# A minibinder on the hydrophobic face of a Streptomyces thioesterase

The surface this binder covers, on a thioesterase II family protein from Streptomyces, is largely nonpolar. Strands rich in leucine and phenylalanine lie beside a helix bearing tryptophans, with loops around the rim. The binder has 66 residues. All structures and changes in binding described here come from computation, not experiment.

Target sequence: MTRYLRRGGPRHDGRLRMFCFPYAGGGASAYAGWQRWLGTGIEVLPVQLPGREGRMTEPRFTDLPALVADLDRELGEELDHPHVLFGHSMGALIAFALAQHRRARGERLPLALLLGAHHGRGHV

Starting binder: MKYVVIKLNEDEALVIDLEKEKAFIVPVEEAEKYLDDPDEVAPVLKIKGSKFVVIDEDGNGVEVYN

Predicted complex (target, then binder):
């Protein structure tokens, strides 16, 4: 199991996968409760980035293409399943760049990109 | 389950057809026919002040305002 996903996921149960990328000031925990909120038809997979939360001791990527290449290498098998990508702000940039990276390589693409902007910080 | 339905705003919902592996946007009043349970309420992807861009597998984008 890659360090980009939390222990126990993804399940191999045929559900659509939603990979959720954090914004600059957050981590995978920003999506806590989304699985319950979005219901049983979709498996919510918050992405854990180096230098955040459970990966705090790993250096952050400072080069978007390098991060995207690492994501594709480490998540590629999980992305070869019907999926969508969700991202806010920085997370939207990551999700879009990952999809373009995979398109350039002829790899399976997300069925949709949900690219948004977050109004302020959610934890305040 | 054949469909995943997510409301994006008061007017529009994203529908994902799991059998055909296609995603499309419909008016909210049309979204109910994609729910398996007539008593089910589709979740709303509510992120305050959000603008969503839904981009399909062909790279065509649709802007959806939340």
């Amino acid at each position: 199991m890659t360090r980009y996903l939390r222990r126990g996921g993804p399940r191999h149960d045929g559900r659509l996968r939603m990979f959720c990328f954090p914004y600059a000031g957050g981590g995978a925990s920003a999506y806590a409760g989304w699985q319950r909120w979005l219901g049983t038809g979709i498996e919510v997979l918050p992405v854990q980035l180096p230098g955040r939360e459970g990966r705090m001791t790993e250096p952050r990527f400072t080069d978007l293409p390098a991060l995207v290449a690492d994501l594709d290498r480490e998540l590629g098998e999980e992305l070869d399943h019907p999926h969508v990508l969700f991202g806010h702000s920085m997370g939207a940039l990551i999700a879009f760049a990952l999809a373009q990276h995979r398109r350039a390589r002829g790899e399976r693409l997300p069925l949709a990109l949900l690219l948004g902007a977050h109004h302020g910080r959610g934890h305040v | 389950m054949k469909y995943v339905v997510i409301k994006l705003n008061e007017d529009e919902a994203l529908v994902i057809d799991l059998e055909k592996e296609k995603a499309f946007i419909v008016p909210v009043e049309e979204a109910e026919k994609y729910l398996d349970d007539p008593d089910e309420v589709a979740p709303v992807l509510k992120i305050k002040g959000s603008k969503f861009v839904v981009i399909d597998e062909d790279g065509n984008g649709v802007e959806v305002y939340n």

Every mutation is in the binder. Each design is built from, and compared with, the working design, the best one so far.

## The helix and the strand edge

V44T/K46Q alters a loop where Val44 makes a backbone hydrogen bond to target Trp37 and Lys46 grazes the same residue. The pair is predicted to be neutral and is set aside. Both new residues only brush Trp37, suggesting that neither old side chain contributes much.

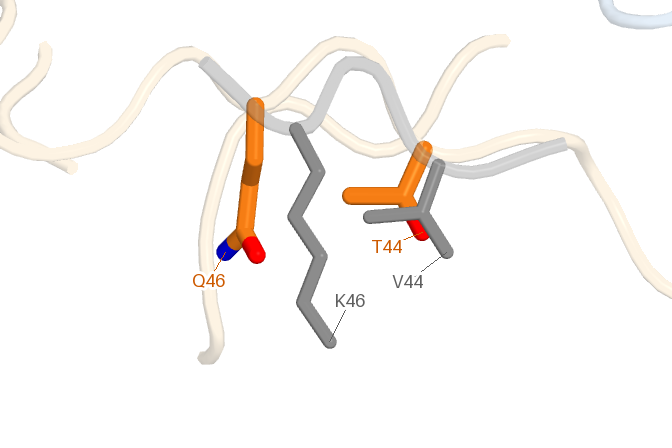
V44T/K46Q, with no target residue near enough to draw; close-ups show old side chains in gray, new ones in orange and target residues in blue. These views use one predicted model apiece and draw its polar contacts as dashes; a bond that most other predictions lack is treated as absent in the text.

In V53T/E57A, the old Val53 pairs its backbone with target Leu115, while Glu57 lies loosely against target Arg103, Pro110 and Leu111. The predicted effect is positive, and this becomes the working design. Thr53 preserves the pairing, as suits another β-branched residue, and the Ala57 backbone hydrogen-bonds to Arg103. That bond may help, though the two mutations cannot be separated.

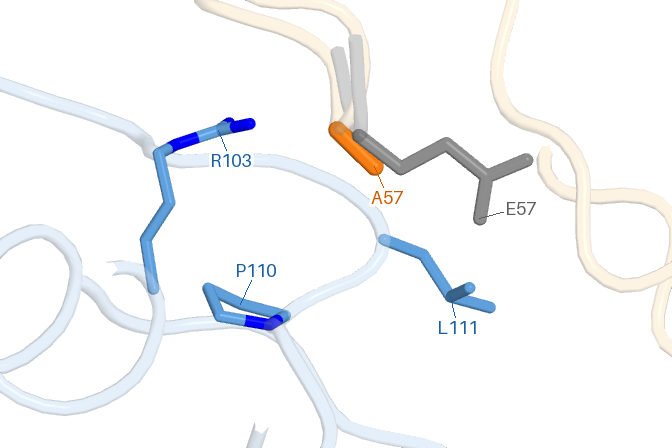
E57A beside target Arg103, Pro110 and Leu111.

E21V/F52Y replaces Glu21, which forms a salt bridge with target Arg108 and rests on target Leu111, and Phe52, which skims target Leu115 and Gly116. The design is predicted to bind more weakly. Val21 still meets Leu111 but cannot pair with the arginine, and Tyr52 adds no packing. The lost charge pair is a plausible cause.

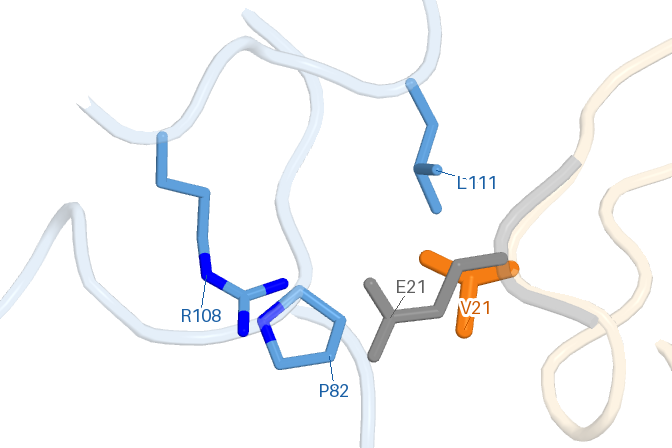
E21V with target Pro82, Arg108 and Leu111.

I47V/F52L trims Ile47, which lies against target Phe86, His88 and Gly116, along with the loosely seated Phe52. This combination is predicted to be beneficial, and both mutations are kept. Val47 retains Phe86 and His88, while Leu52 settles onto target Leu114 and Leu115. A branched aliphatic side chain may fit this strand better than a flat ring.

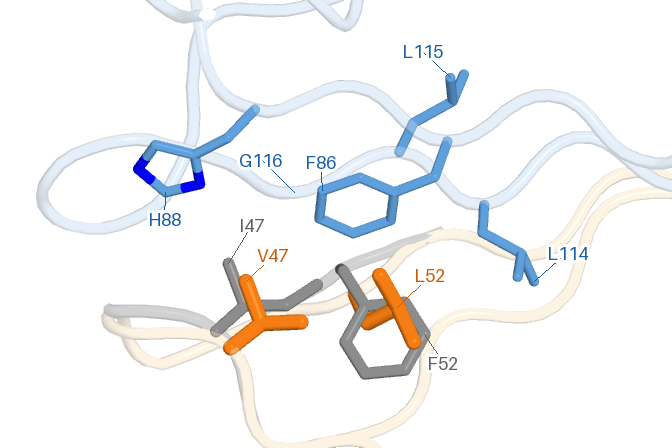
I47V/F52L against target Phe86, His88, Leu114, Leu115 and Gly116.

I6M/K51Y changes Ile6, in contact with target Ile42, and Lys51, whose backbone pairs with target Ala117. Predicted binding is essentially unchanged, so the working design stands. Met6 trades Ile42 for target Met18, perhaps an even exchange. Tyr51 loses the backbone bond, without an evident net cost.

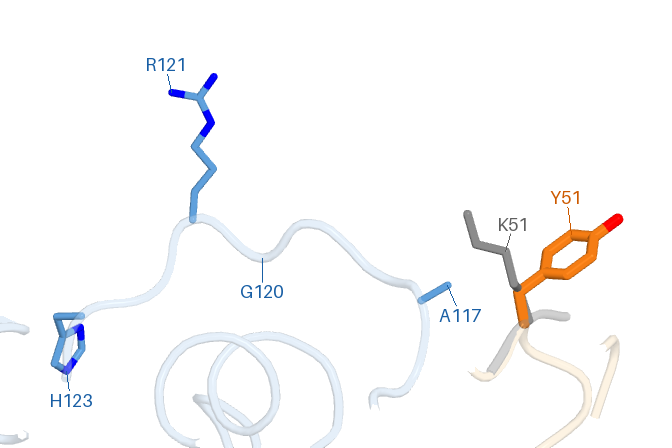
K51Y near target Ala117, Gly120, Arg121 and His123.

## The aromatic patch and its approach

I6M/E21V/L45F/V47Q combines the earlier mutations at Ile6 (by target Ile42) and Glu21 (by target Arg108) with changes to Leu45, on target Trp34 and Phe86, and Val47, on target Phe86 and His88. The predicted effect is strongly negative. Phe45 reaches widely across the patch, but polar Gln47 withdraws from the rings and the salt bridge disappears. These losses may outweigh the added contact, or the phenylalanine may crowd the site.

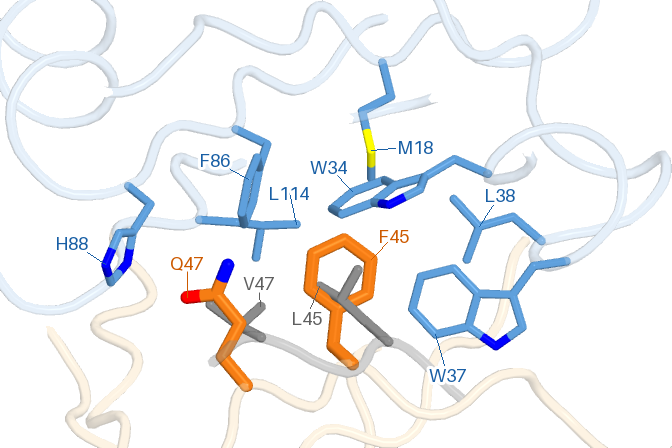
L45F/V47Q among target Trp34, Trp37, Leu38, Phe86 and His88.

V44L/L45P acts on the same loop, where the Val44 backbone bonds to target Trp37 and Leu45 touches target Trp34 and Phe86. Tighter binding is predicted, and the pair enters the working design. Leu44 now covers Trp34, and Pro45 nestles against Trp34, Trp37 and target Leu38. Binder Pro43 takes over the bond to Trp37, and binder Ala42 meets Leu38. Proline restricts the backbone and sits well on aromatic rings, so the loop probably fits the helix more closely.

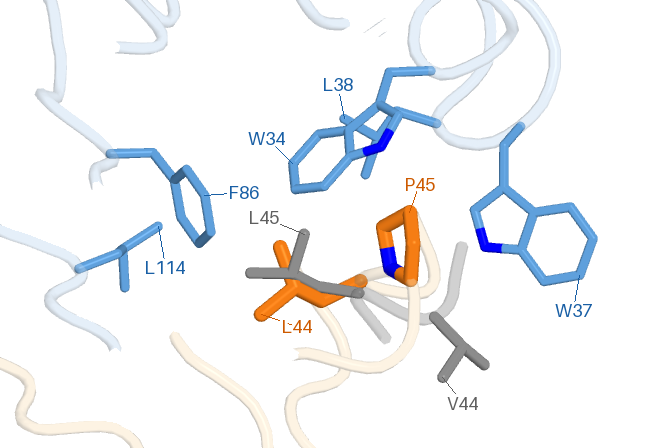
V44L/L45P beside target Trp34, Trp37, Leu38 and Phe86.

E40G/A42G removes the side chains of Glu40, which has no lasting partner on the target, and Ala42, which leans on target Leu38. The design is predicted to be deleterious. Gly42 scarcely reaches the helix, and contacts from binder Ile6 and Val47 also lapse. Losing the methyl group and freeing the backbone may both loosen the fit.

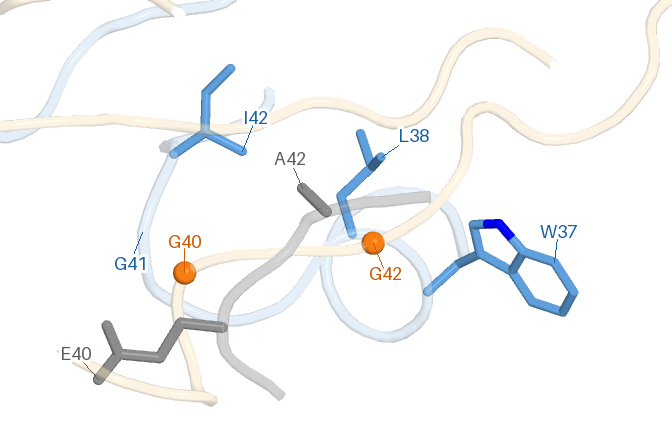
E40G/A42G near target Trp37, Leu38, Gly41 and Ile42.

A42G/V62E takes the same methyl off target Leu38 and changes Val62, which makes no persistent target contact. Weaker binding is again predicted. Glu62 finds no partner, Gly42 only grazes the helix, and binder Pro43 loses its bond to target Trp37. The shared glycine is the likely culprit.

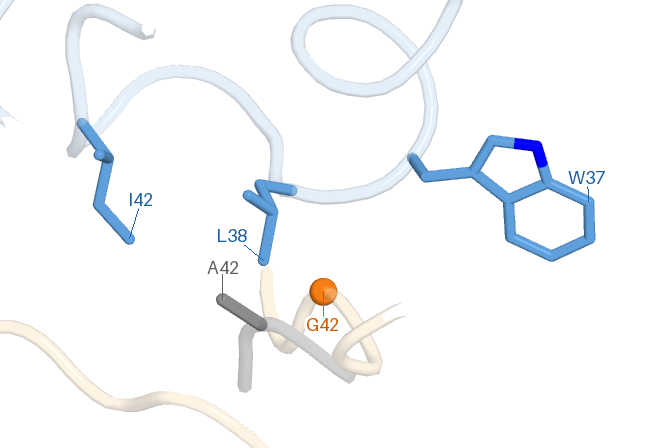
A42G with target Trp37, Leu38 and Ile42.

P43N/K51V replaces Pro43, which rests on target Trp37 and hydrogen-bonds to it, and Lys51, which pairs with target Ala117 and lies along target His119. The predicted effect is large and negative. Asn43 disengages, and binder Ala42 and Leu44 lose their hold on the helix. Val51 keeps the backbone pairing but not His119. Both regions suffer, so neither mutation can be singled out.

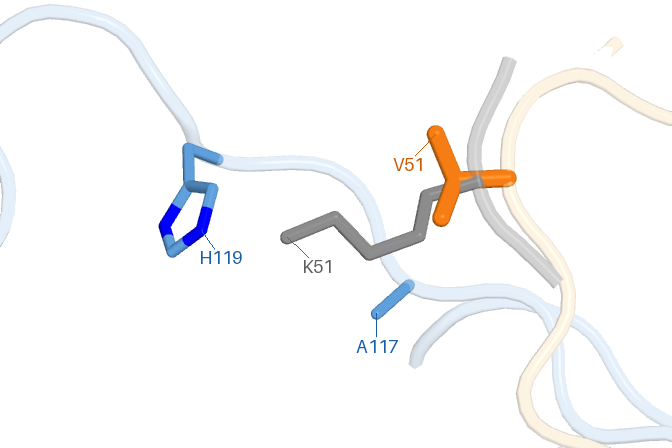
K51V next to target Ala117 and His119.

A42R/D56E enlarges Ala42, on target Leu38, and Asp56, at the fringe of target Leu111 and Ala112. This design is predicted to bind much more weakly. Arg42 keeps Leu38 and even bonds to the backbone of target Trp37, while Glu56 stays peripheral. Binder Ile6 parts from target Ile42, hinting at crowding, but the contacts hardly explain so large a loss.

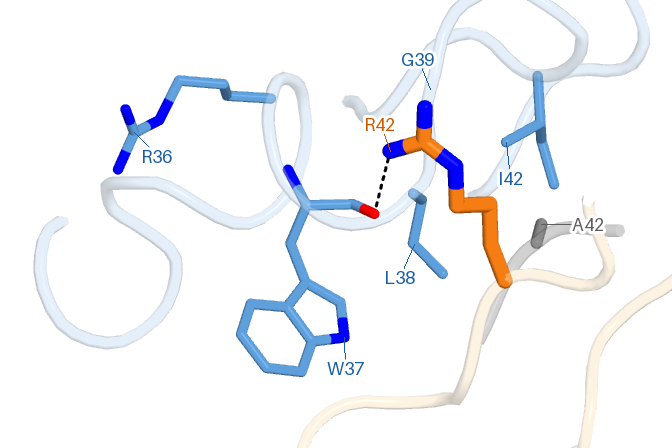
A42R near target Arg36, Trp37, Leu38 and Ile42.

## The rim and the central strands

L18H/E21R/K22A/K51L alters Leu18 on target Leu16, Glu21 at target Arg108, Lys22 near target Leu111, and Lys51 at target Ala117 and His119. It is predicted to be strongly deleterious. His18 moves to target Pro82, Leu51 gives up His119, and Arg21 places a positive charge beside Arg108. Repulsion in place of attraction probably contributes.

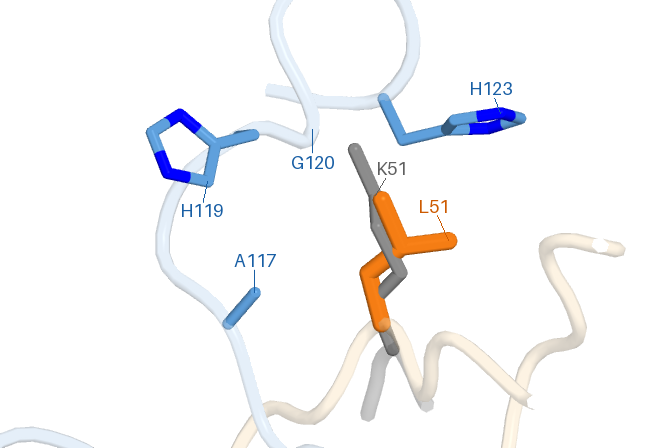
K51L with target Ala117, His119, Gly120 and His123.

E21S/P43A/V47Y/L52F changes the binder's contacts with target Arg108 (Glu21), Trp37 (Pro43), Phe86 (Val47), and Leu114 and Leu115 (Leu52). Predicted binding falls sharply. The new rings both reach Phe86, but Phe52 leaves Leu114, Ala43 loses the bond to Trp37, and Ser21 forms no salt bridge. Added aromatic bulk apparently fails to compensate.

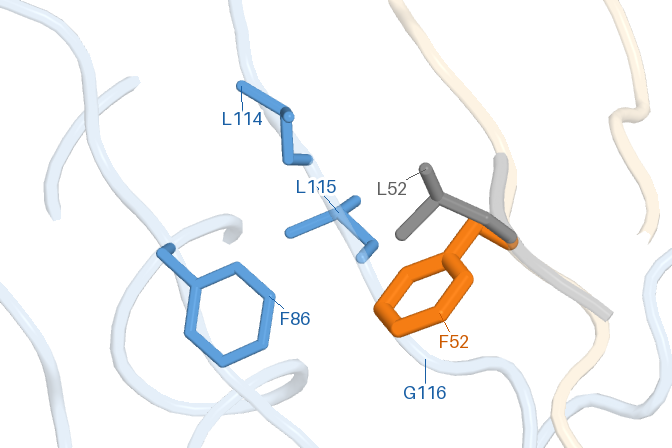
L52F against target Phe86, Leu114, Leu115 and Gly116.

In L14F/I16V/G49A/L52M, the old Leu14 skims target Ala112 and Leu114, Ile16 spans target Leu16 and Leu111, Gly49 has no regular partner, and Leu52 sits on target Leu114 and Leu115. The predicted effect is negative. Phe14 gains packing that includes target Val84, and Ala49 meets target Gly116, but Val16 loses Leu111 and Met52 swaps Leu115 for target Phe86. The original shapes may simply interlock better.

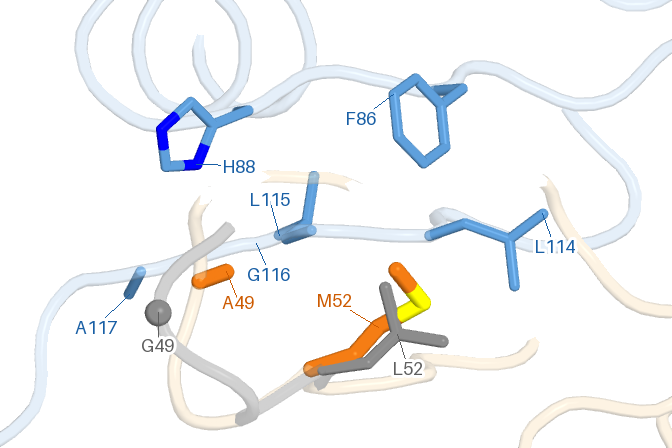
G49A/L52M near target Phe86, His88, Leu114, Leu115 and Gly116.

L14Y/L18E/A42E/S50A replaces Leu14, close to target Ala112 and Leu114; Leu18, on target Leu16; Ala42, on target Leu38; and Ser50, which has no stable contact. Far weaker binding is predicted. The binder cannot be placed reliably, so its new contacts are unknown. Carboxylates facing leucines would be costly to bury, which is one possible explanation.

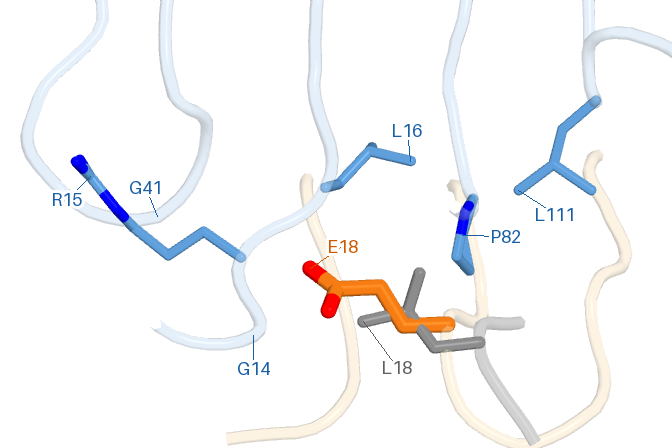
L18E near target Arg15, Leu16, Pro82 and Leu111.

## The seam between helix and sheet

I6L/A42G changes Ile6, against target Ile42, and Ala42, against target Leu38. The pair is predicted to be deleterious. Leu6 makes only glancing contacts, Gly42 loses touch with the target, and binder Leu44 leaves target Trp34. This fits the other designs containing Gly42 and again suggests that alanine helps seat the loop.

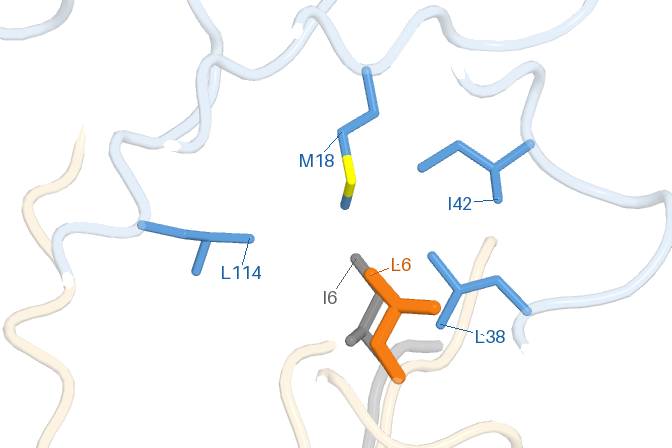
I6L among target Met18, Leu38, Ile42 and Leu114.

I6L/A23G/E40G/P43N involves Ile6 on target Ile42, Ala23 at the edge of target Leu111 and Ala112, the unengaged Glu40, and Pro43 on target Trp37. The design is predicted to bind more tightly and becomes the working design. Asn43 keeps the backbone bond to Trp37, while the other new residues touch little or nothing. Elsewhere, binder Leu14 closes onto Ala112 and target Leu114, and binder Ile16 reaches target Val84, so the sheet may sit more snugly. I6L, E40G and P43N each appeared in designs with weaker predicted binding, which shows how much the accompanying mutations matter.

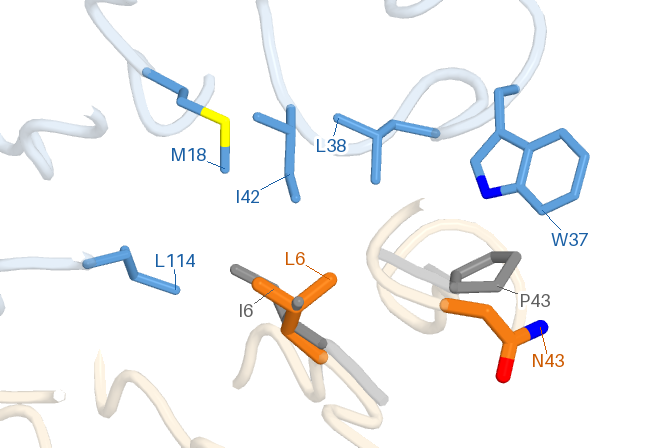
I6L/P43N with target Met18, Trp37, Leu38, Ile42 and Leu114.

## The end of the paired strand

L8M/A57I changes Leu8, lightly touching target Leu114, and Ala57, whose backbone now pairs with target Leu111. The predicted effect is negligible, and neither mutation is kept. Met8 rests on Leu114, and Ile57 meets target Leu109 and bonds through its backbone to target Arg103. Lost backbone pairing at binder positions 51 and 57 may offset these gains.

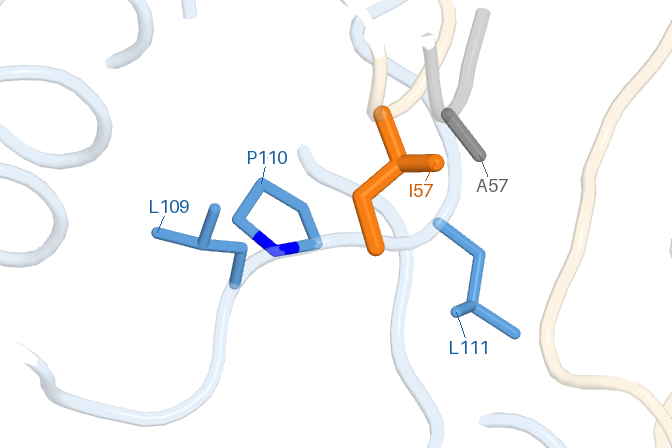
A57I beside target Leu109, Pro110 and Leu111.

I16Y/A57F substitutes rings for Ile16, which lies among target Leu16, Val84 and Leu111, and for Ala57, paired with target Leu111. The result is predicted to be highly deleterious. Tyr16 leaves Val84 and Leu111 and bonds to the backbone of target Gly14, while Phe57 lodges against target Ala99, Leu109, Pro110 and Leu113. The whole binder changes position, suggesting that the rings do not fit the previous arrangement.

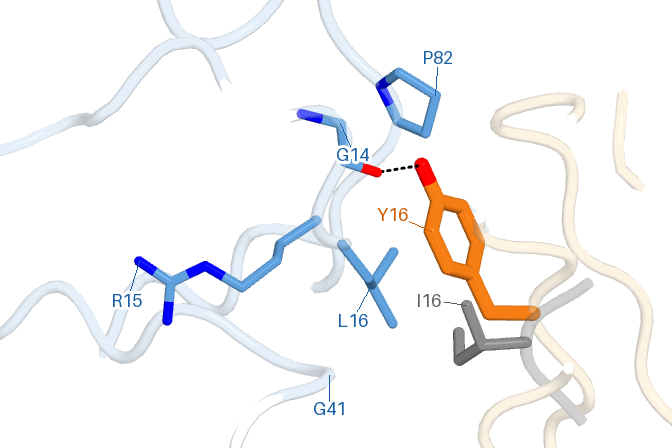
I16Y near target Gly14, Leu16 and Pro82, with the old binder superimposed on the new pose.

## What the surface favors

The best design overall carries I6L/A23G/E40G/P43N/V44L/L45P/I47V/F52L/V53T/E57A. It has a confidently modelled interface and is predicted to bind far more tightly than the starting binder.

Final binder: MKYVVLKLNEDEALVIDLEKEKGFIVPVEEAEKYLDDPDGVANLPKVKGSKLTVIDADGNGVEVYN

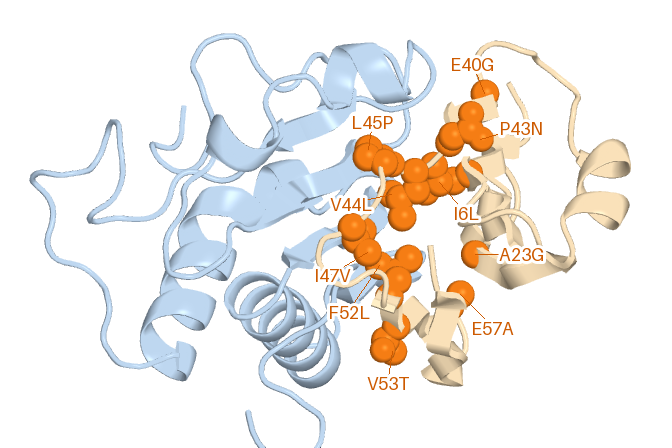
The final complex, with the target pale blue, the binder pale orange and side chains that differ from the start as orange spheres.

The predictions favor a binder that extends the target's sheet, with the backbones of binder residues 51, 53, 55 and 57 bonded to target Ala117, Leu115, Leu113 and Leu111. Medium aliphatic side chains fill the adjoining surface: binder Leu52 on target Leu114 and Leu115, Ile55 on target Phe96 and Leu113, Leu14 on target Ala112 and Leu114, and Val4, Ile16 and Leu18 around target Leu16.

At the helix, they favor a compact nonpolar segment. Binder Ala42 meets target Leu38, Leu44 and Pro45 cover the tryptophans, and Val47 meets target Phe86. Position 43 can bond through its backbone to target Trp37 as either proline or asparagine. At the rim, glutamate is preferred at binder position 21, opposite target Arg108.

The predictions disfavor glycine or long charged residues at 42, loss of the acid at 21, polar replacements at 18, and aromatic rings at 14, 16, 45, 47, 52 and 57. These preferences are inferred from combined mutations, but they repeatedly suggest that a close fit matters more here than added bulk.